# Fitting a nanobody to a cofactor biosynthesis protein

A surface that mixes charged and nonpolar side chains poses a chemical problem: covering it sheds water, and polar groups that lose water need new partners. Our site spans helices, strands and loops of this mixed character on the dinitrogenase iron-molybdenum cofactor biosynthesis protein from Selenomonas sp. The binder is a 116-residue nanobody. All structures and binding outcomes here come from computation, not from measurement.

Target sequence: MCMSYRIAAASSDGVQIDRHFGHAETFSIFEVEENGQGPALKARRAVSPPCQHGSHDAQAMQAVTAALADCRYVLAEAIGGGAAAALRARGITPLETEDTMPVAQAVQQVLVYERRQHLHRRQG

Starting nanobody: EVQLVESGGGLVQAGGSLGLSCSASGLTGDIWDSGWYRQAPGKQREFVARIFVSFLKDYADTVKGRFTISRDNAKNTVYLQMNSLKPEDTAVYYCSSEDYNNNNYWGQGTLVTVSS

Predicted structure:
């Protein structure tokens, strides 16, 4: 039995992280096995963006963060303070790239980070 | 051996900006994780910002949108750009780094004072 975790990446095309969390309509969901298998794309998950045209809906934010509750990490170009707090409250680590970048590159960096944190027994 | 030295602290007016640097010397391996923490008088040290390798970043809610962490791997230097400073940002700021051998390093700190 292998331990695994999931990474959600905000991406309109599955290739680039190209959206702010609040405006993302689709997340690519990757599963990574801690024994070295992965990352494997498991799904592209559609959500209703919690922020549209500068407005923000707390109920929509809770719905999106709940839809990603099986993920340990969420990657996006930017993640606003309220969204970051909602993700952290569910045990999800929000990570920003600040620029558009390849999903594969960002996911690989998380895989490296997680492997070292596993060896460290998860520093607080 | 390995030393992290913060610089750039000082006195600044509320609403102002300040840039901190953290230079590493004596490194024998690659640094993969760096961050900034701060400690105000009488309070526990708190997380401010973290950069994983070169581009995945995380910020404390209280600084998000105002502070930016960055890293120049060629110079082994981590930066913290602080904008829209508030009196509650007053603290000693410490940089921290972790290498691939699980060694953690801390600087001695640099004082930032934000006056109203």
């Amino acid at each position: 039995m292998c331990m695994s975790y999931r990474i959600a990446a905000a991406s309109s095309d599955g290739v680039q992280i190209d959206r702010h969390f609040g405006h993302a309509e689709t997340f690519s969901i990757f599963e990574v096995e801690e024994n070295g298998q992965g990352p494997a794309l498991k799904a592209r998950r559609a959500v209703s963006p919690p922020c549209q045209h500068g407005s923000h809906d707390a109920q929509a934010m809770q719905a999106v963060t709940a839809a990603l509750a099986d993920c340990r990490y969420v990657l996006a170009e930017a993640i606003g303070g309220g969204a970051a707090a909602a993700l952290r409250a569910r045990g999800i680590t929000p990570l920003e790239t600040e620029d558009t970048m390849p999903v594969a590159q960002a996911v690989q960096q998380v895989l490296v980070y997680e492997r070292r944190q596993h060896l460290h027994r998860r520093q607080g | 051996e390995v030393q992290l030295v913060e610089s750039g602290g000082g006195l600044v007016q509320a609403g102002g900006s300040l840039g901190l640097s953290c230079s590493a010397s004596g490194l024998t391996g690659d640094i993969w994780d760096s961050g900034w923490y701060r400690q105000a008088p009488g309070k526990q040290r708190e997380f401010v910002a973290r950069i994983f390798v070169s581009f995945l970043k995380d910020y404390a809610d209280t600084v998000k949108g105002r502070f930016t962490i960055s890293r120049d791997n060629a110079k082994n230097t981590v930066y913290l750009q602080m904008n829209s400073l508030k009196p509650e940002d007053t603290a000693v700021y410490y940089c921290s780094s972790e290498d691939y051998n699980n060694n953690n390093y801390w600087g001695q700190g640099t004082l930032v004072t934000v006056s109203s």

Numbering runs sequentially along each chain, without an antibody scheme. At the start, the binder's W32, in CDR1, lies against the target's V112, Y113 and R116. CDR2 meets the target's L95, E96, E98 and Q109, among others, while CDR3 reaches its R116 and H120. Each design modifies the running best and is compared with it.

## 1. Positions 54 and 55

Changing S to L at position 54 and F to G at position 55, both in CDR2, is predicted to be beneficial. The serine has no stable contact, whereas L54 rests against the target's Q105 and Q109 and hydrogen-bonds to both through its backbone. G55 gives up the ring's contacts with the target's M101 and Q109 but gains a backbone hydrogen bond to Q109. The loop may sit closer, though neither change can be credited alone. The pair enters the running best.

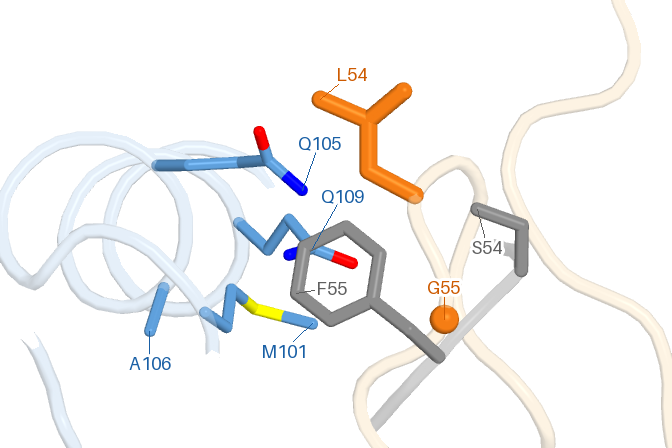
S to L at 54 and F to G at 55 near the target's M101, Q105 and Q109, with old side chains gray, new ones orange and target residues blue. Throughout, dashed lines are the polar contacts of just the one model drawn; the discussion ignores those that don't recur across predictions.

## 2. Position 57

With K to I at position 57, in CDR2, the nanobody is expected to be a stronger binder. The lysine's salt bridge to the target's E98 disappears, but isoleucine keeps the main-chain hydrogen bond with the target's E96 and lies against both glutamates. The binder's I51 now touches the target's E98, and G55 pairs with that residue's backbone in place of Q109. Isoleucine favors extended chains, which plausibly supports this pairing. The change is carried forward.

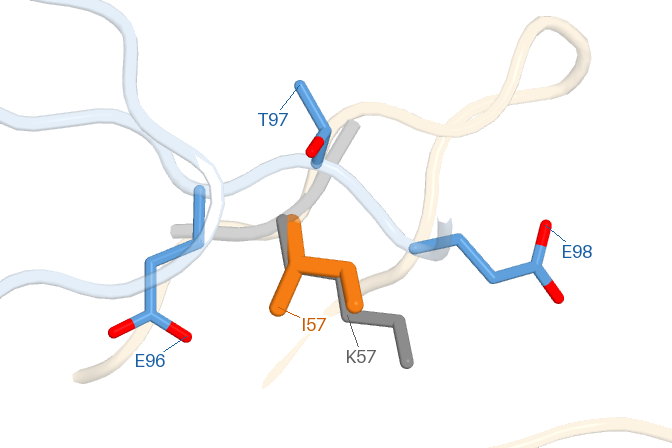
K to I at 57 beside the target's E96, T97 and E98.

## 3. Position 58

Changing D to P at position 58, in CDR2, is computed to be highly unfavorable. The aspartate forms a salt bridge with the target's R88 and touches its L95; the variant has no reliable placement. Proline removes the charge and restricts the backbone, and either could be responsible. D58 stays.

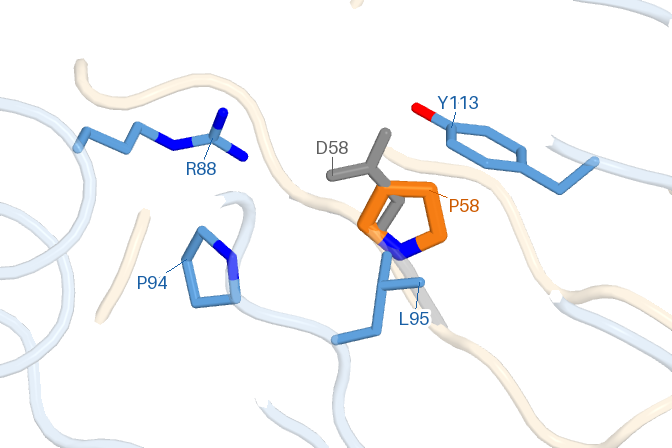
D to P at 58, overlaid on the earlier pose, with the target's R88, P94 and L95.

## 4. Position 55

The design with G to K at position 55 is inferior by the score. Lysine gains a salt bridge to the target's E98, but the glycine's main-chain bond to that residue is lost and the binder sits differently. This turn probably fits best without a side chain, so glycine is retained.

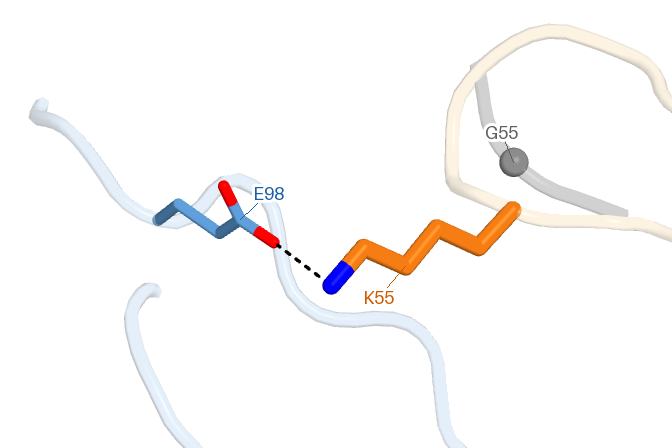
G to K at 55 near the target's E98, with the old binder overlaid on the new pose.

## 5. Position 51

Changing I to T at position 51, in CDR2, is predicted to be strongly deleterious. Isoleucine touches the target's E98, while the smaller, polar threonine has no lasting target contact. The binder's L56, I57 and R71 also lose packing against the target's T97, E96 and E98, respectively, and new hydrogen bonds elsewhere do not compensate. I51, which appears to brace this region, is kept.

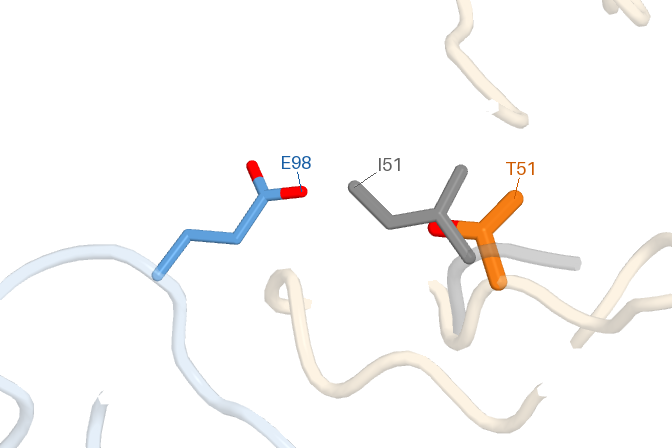
I to T at 51 beside the target's E98.

## 6. Position 32

The design with W to F at position 32, in CDR1, is superior by the score. Phenylalanine no longer reaches the target's Q109 but still covers V112, Y113 and R116. In CDR3, the binder's E98 gains a hydrogen bond to the target's H120, and the backbones of D99 and Y100 bond to the target's R116. The smaller ring may let CDR3 settle against this helix. F32 joins the running best.

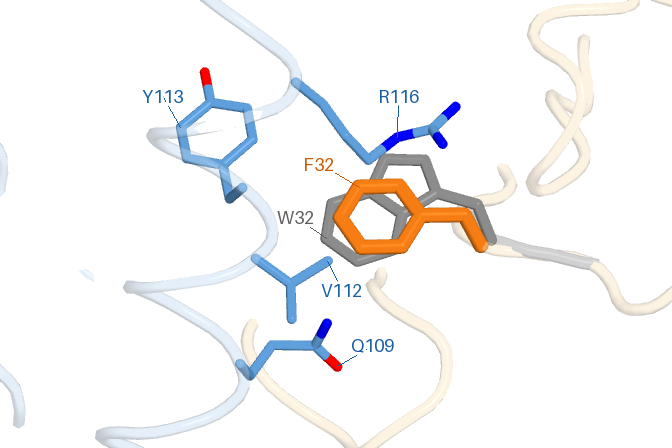
W to F at 32 against the target's Q109, V112, Y113 and R116.

## 7. Positions 99 and 102

Together, D to T at position 99 and N to G at position 102, in CDR3, are predicted to be neutral. T99 preserves the backbone hydrogen bond to the target's R116, an interaction that needs no particular side chain. G102 loses the asparagine's bond to that arginine. The binder's bond to the target's H120 also goes, perhaps offset by added CDR3 packing. Neither change is adopted.

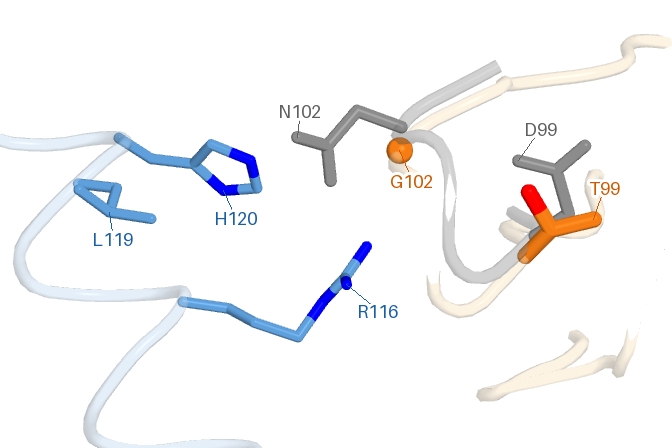
D to T at 99 and N to G at 102 near the target's R116, L119 and H120.

## 8. Positions 53 and 102

Combining V to S at position 53, in CDR2, with N to G at position 102 leaves the score about level. Valine only grazes the target's Q109, whereas S53 bonds to it through the backbone. The hydrogen bonds from N102 to the target's R116 and from the binder's E98 to the target's H120 are again lost. These effects may cancel or simply be small. The running best stands.

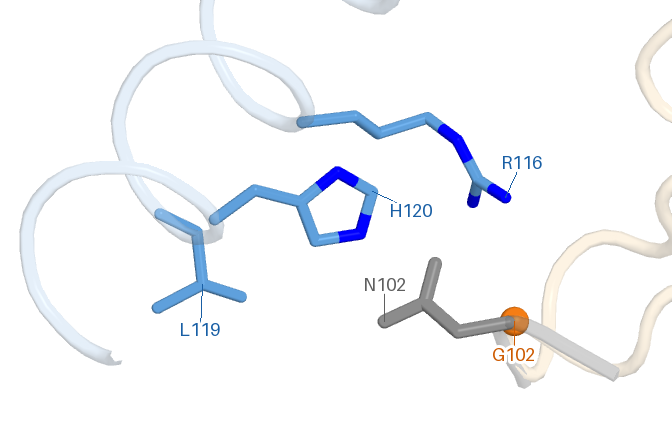
N to G at 102 near the target's R116, L119 and H120.

## 9. Position 101

Changing N to S at position 101, in CDR3, is computed to make little difference. Asparagine has no persistent contact and serine merely brushes the target's R116, so this polar exchange probably has little to disturb. It is not retained.

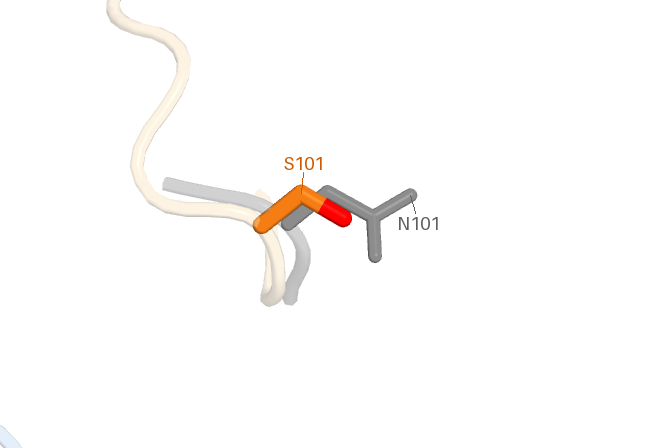
N to S at 101, with no target residue close enough to draw.

## 10. Positions 56 and 57

With L to E at position 56 and I to E at position 57, in CDR2, the nanobody is expected to be a much weaker binder. L56 nestles among the target's T97, M101, A106 and Q109, and I57 lies along its E96 and E98. The variant cannot be placed with confidence. Burying one carboxylate and setting another beside acidic residues could both be costly, but this design cannot separate them. Both changes are dropped.

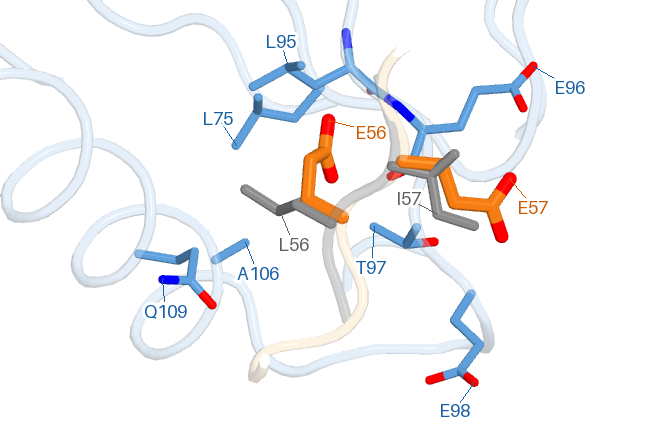
L to E at 56 and I to E at 57, overlaid on the earlier pose, with the target's E96, T97, E98 and A106.

## 11. Position 28

Changing T to V at position 28, in CDR1, is predicted to be neutral. Neither residue holds a contact with the target, so exchanging a hydroxyl for a methyl group presumably goes unnoticed at the interface. T28 remains.

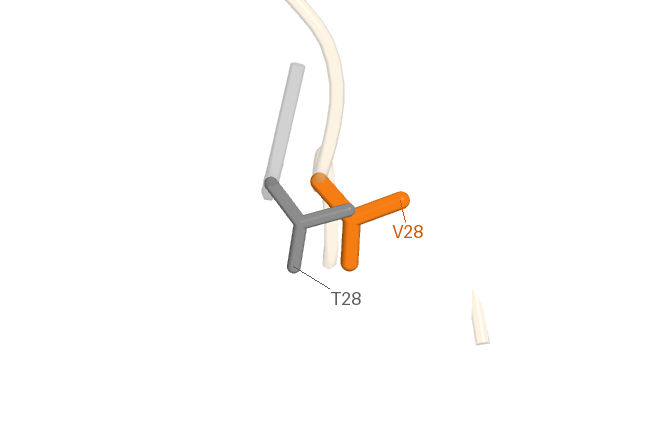
T to V at 28, with no target residue within drawing range.

## 12. Positions 56 and 102

The design with L to A at position 56 and N to V at position 102 is far inferior by the score. No dependable pose emerges. Alanine cannot fill the leucine's space between the target's M101 and A106, and valine lacks the amide that bonds to its R116. Since designs with glycine at 102 hold level, position 56 is the likelier cause, although it is not isolated. The pair is discarded.

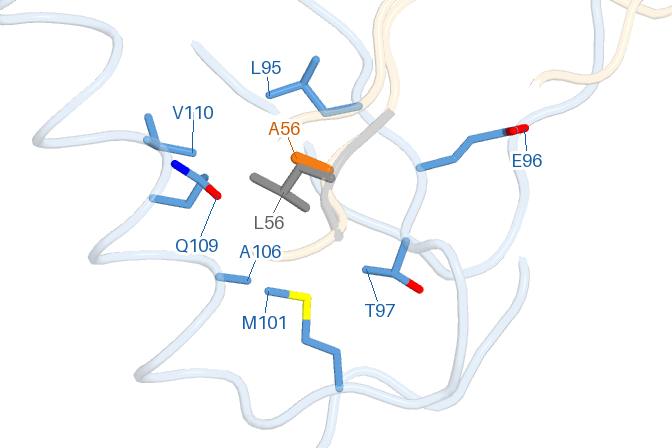
L to A at 56, overlaid on the earlier pose, with the target's T97, M101, A106 and Q109.

## 13. Position 57

Changing I to K at position 57, back to the starting residue, is computed to be very unfavorable. Lysine keeps the main-chain bond to the target's E96 and restores the salt bridge to its E98, but loses the isoleucine's packing. The binder's I51 and G55 also lose their contacts with the target's E98, and L56 slips from the target's M101 toward L95. As in design 2, close fit seems to outweigh charge pairing here. I57 stays.

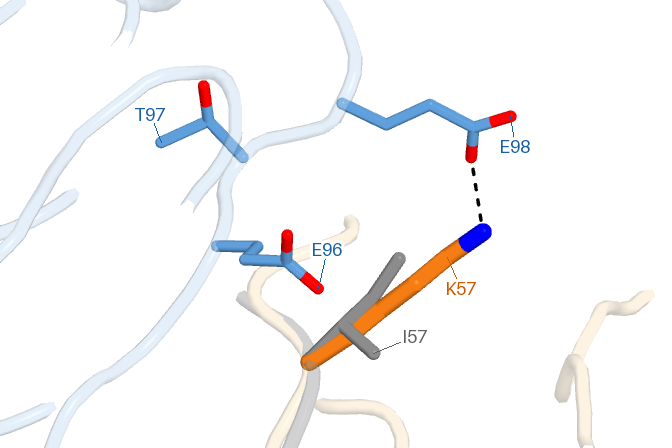
I to K at 57 beside the target's E96, T97 and E98.

## 14. Position 56

Changing L to N at position 56 is predicted to be severely deleterious, and the modelled placement is uncertain. Asparagine is near leucine in size, but it offers a polar amide where leucine meets the target's M101 and A106. This suggests that the spot needs nonpolar character as well as bulk. Leucine is kept.

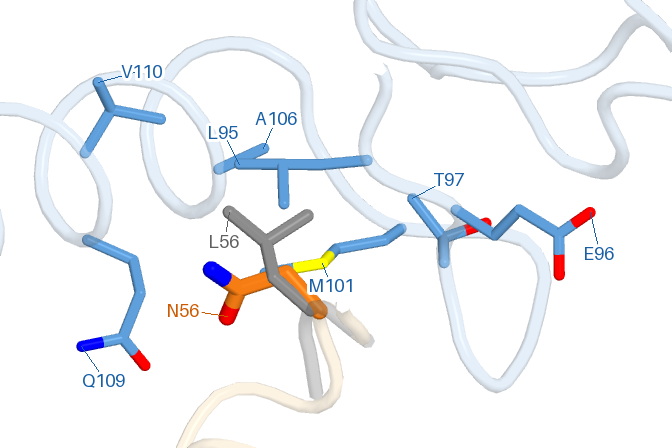
L to N at 56, overlaid on the earlier pose, with the target's T97, M101, A106 and Q109.

## 15. Position 56

With L to E at position 56 alone, the nanobody is expected to be a far weaker binder, again without a trustworthy pose. Stripping water from a carboxylate to fit the leucine's largely nonpolar niche is probably too costly. This change by itself could account for design 10, and it is not adopted.

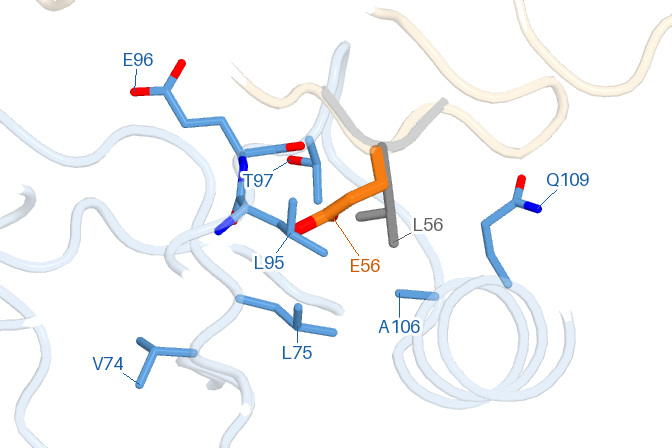
L to E at 56, overlaid on the earlier pose, with the target's L95, T97, A106 and Q109.

## 16. Positions 99 and 100

Changing D to N at position 99 and Y to N at position 100, in CDR3, is computed to have little effect. N99 maintains the backbone hydrogen bond to the target's R116, while N100 loses the tyrosine's backbone bond and scarcely reaches that arginine. Neither original side chain appears essential. The running best is unchanged.

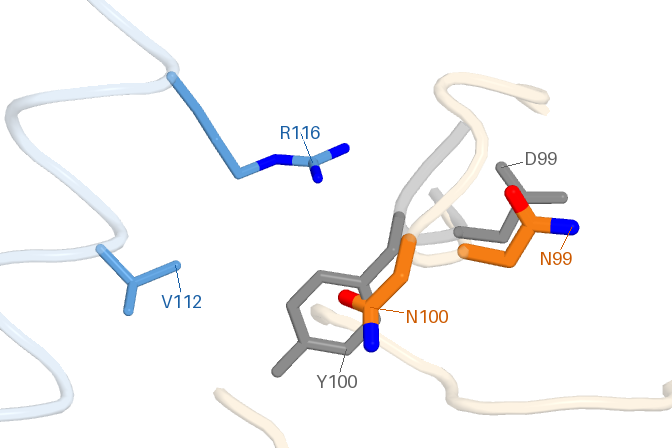
D to N at 99 and Y to N at 100 near the target's V112 and R116.

## 17. Position 57

The design with I to S at position 57 is greatly inferior by the score. Serine retains the main-chain bond to the target's E96 but not the packing against its E96 and E98. The binder's I51 and R71 stop packing against the target's E98, and L56 leaves the target's M101. The backbone bond apparently needs a substantial nonpolar side chain alongside it, and isoleucine remains.

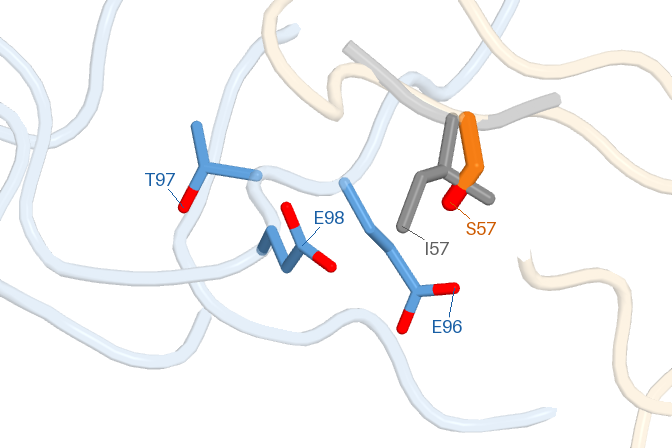
I to S at 57 beside the target's E96, T97 and E98.

## What this target wants

The best design overall is design 6, which carries F32, L54, G55 and I57. It is far superior to the start by the score, and its predicted interface is confident.

Final nanobody: EVQLVESGGGLVQAGGSLGLSCSASGLTGDIFDSGWYRQAPGKQREFVARIFVLGLIDYADTVKGRFTISRDNAKNTVYLQMNSLKPEDTAVYYCSSEDYNNNNYWGQGTLVTVSS

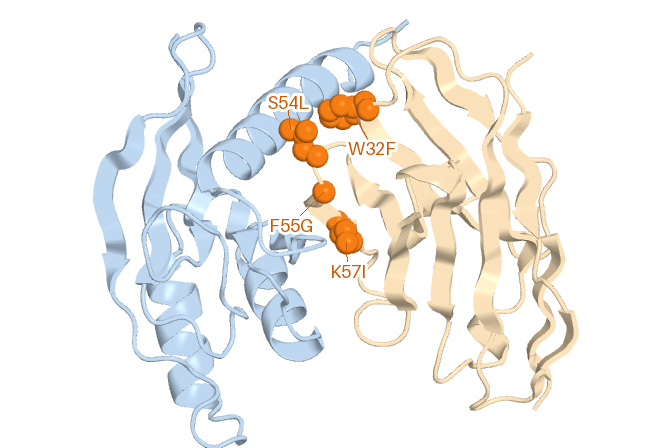
The whole final complex, with the target pale blue, the binder pale orange and side chains that differ from the start as orange spheres.

The predictions favor an interface carried by CDR2. They favor leucine at 56 against the target's M101 and A106, and isoleucines at 51 and 57 against its acidic E96–E98 stretch, where binder positions 55 and 57 pair backbone to backbone. Glycine is preferred at 55, and it arrives together with leucine at 54. Aspartate at 58 pairs with the target's R88, and phenylalanine at 32 suits the target's V112, Y113 and R116 better than tryptophan. The framework's D61, K64 and R71 add modelled salt bridges but are untested. Positions 28, 53 and 99 to 102 look more tolerant.

The predictions argue against polar or charged residues at 56, smaller polar residues at 51 or 57, and proline at 58. They also disfavor lysine at 55 or 57, even though each forms a salt bridge: on this stretch of the target, nonpolar packing and backbone pairing appear to matter more than matching charges.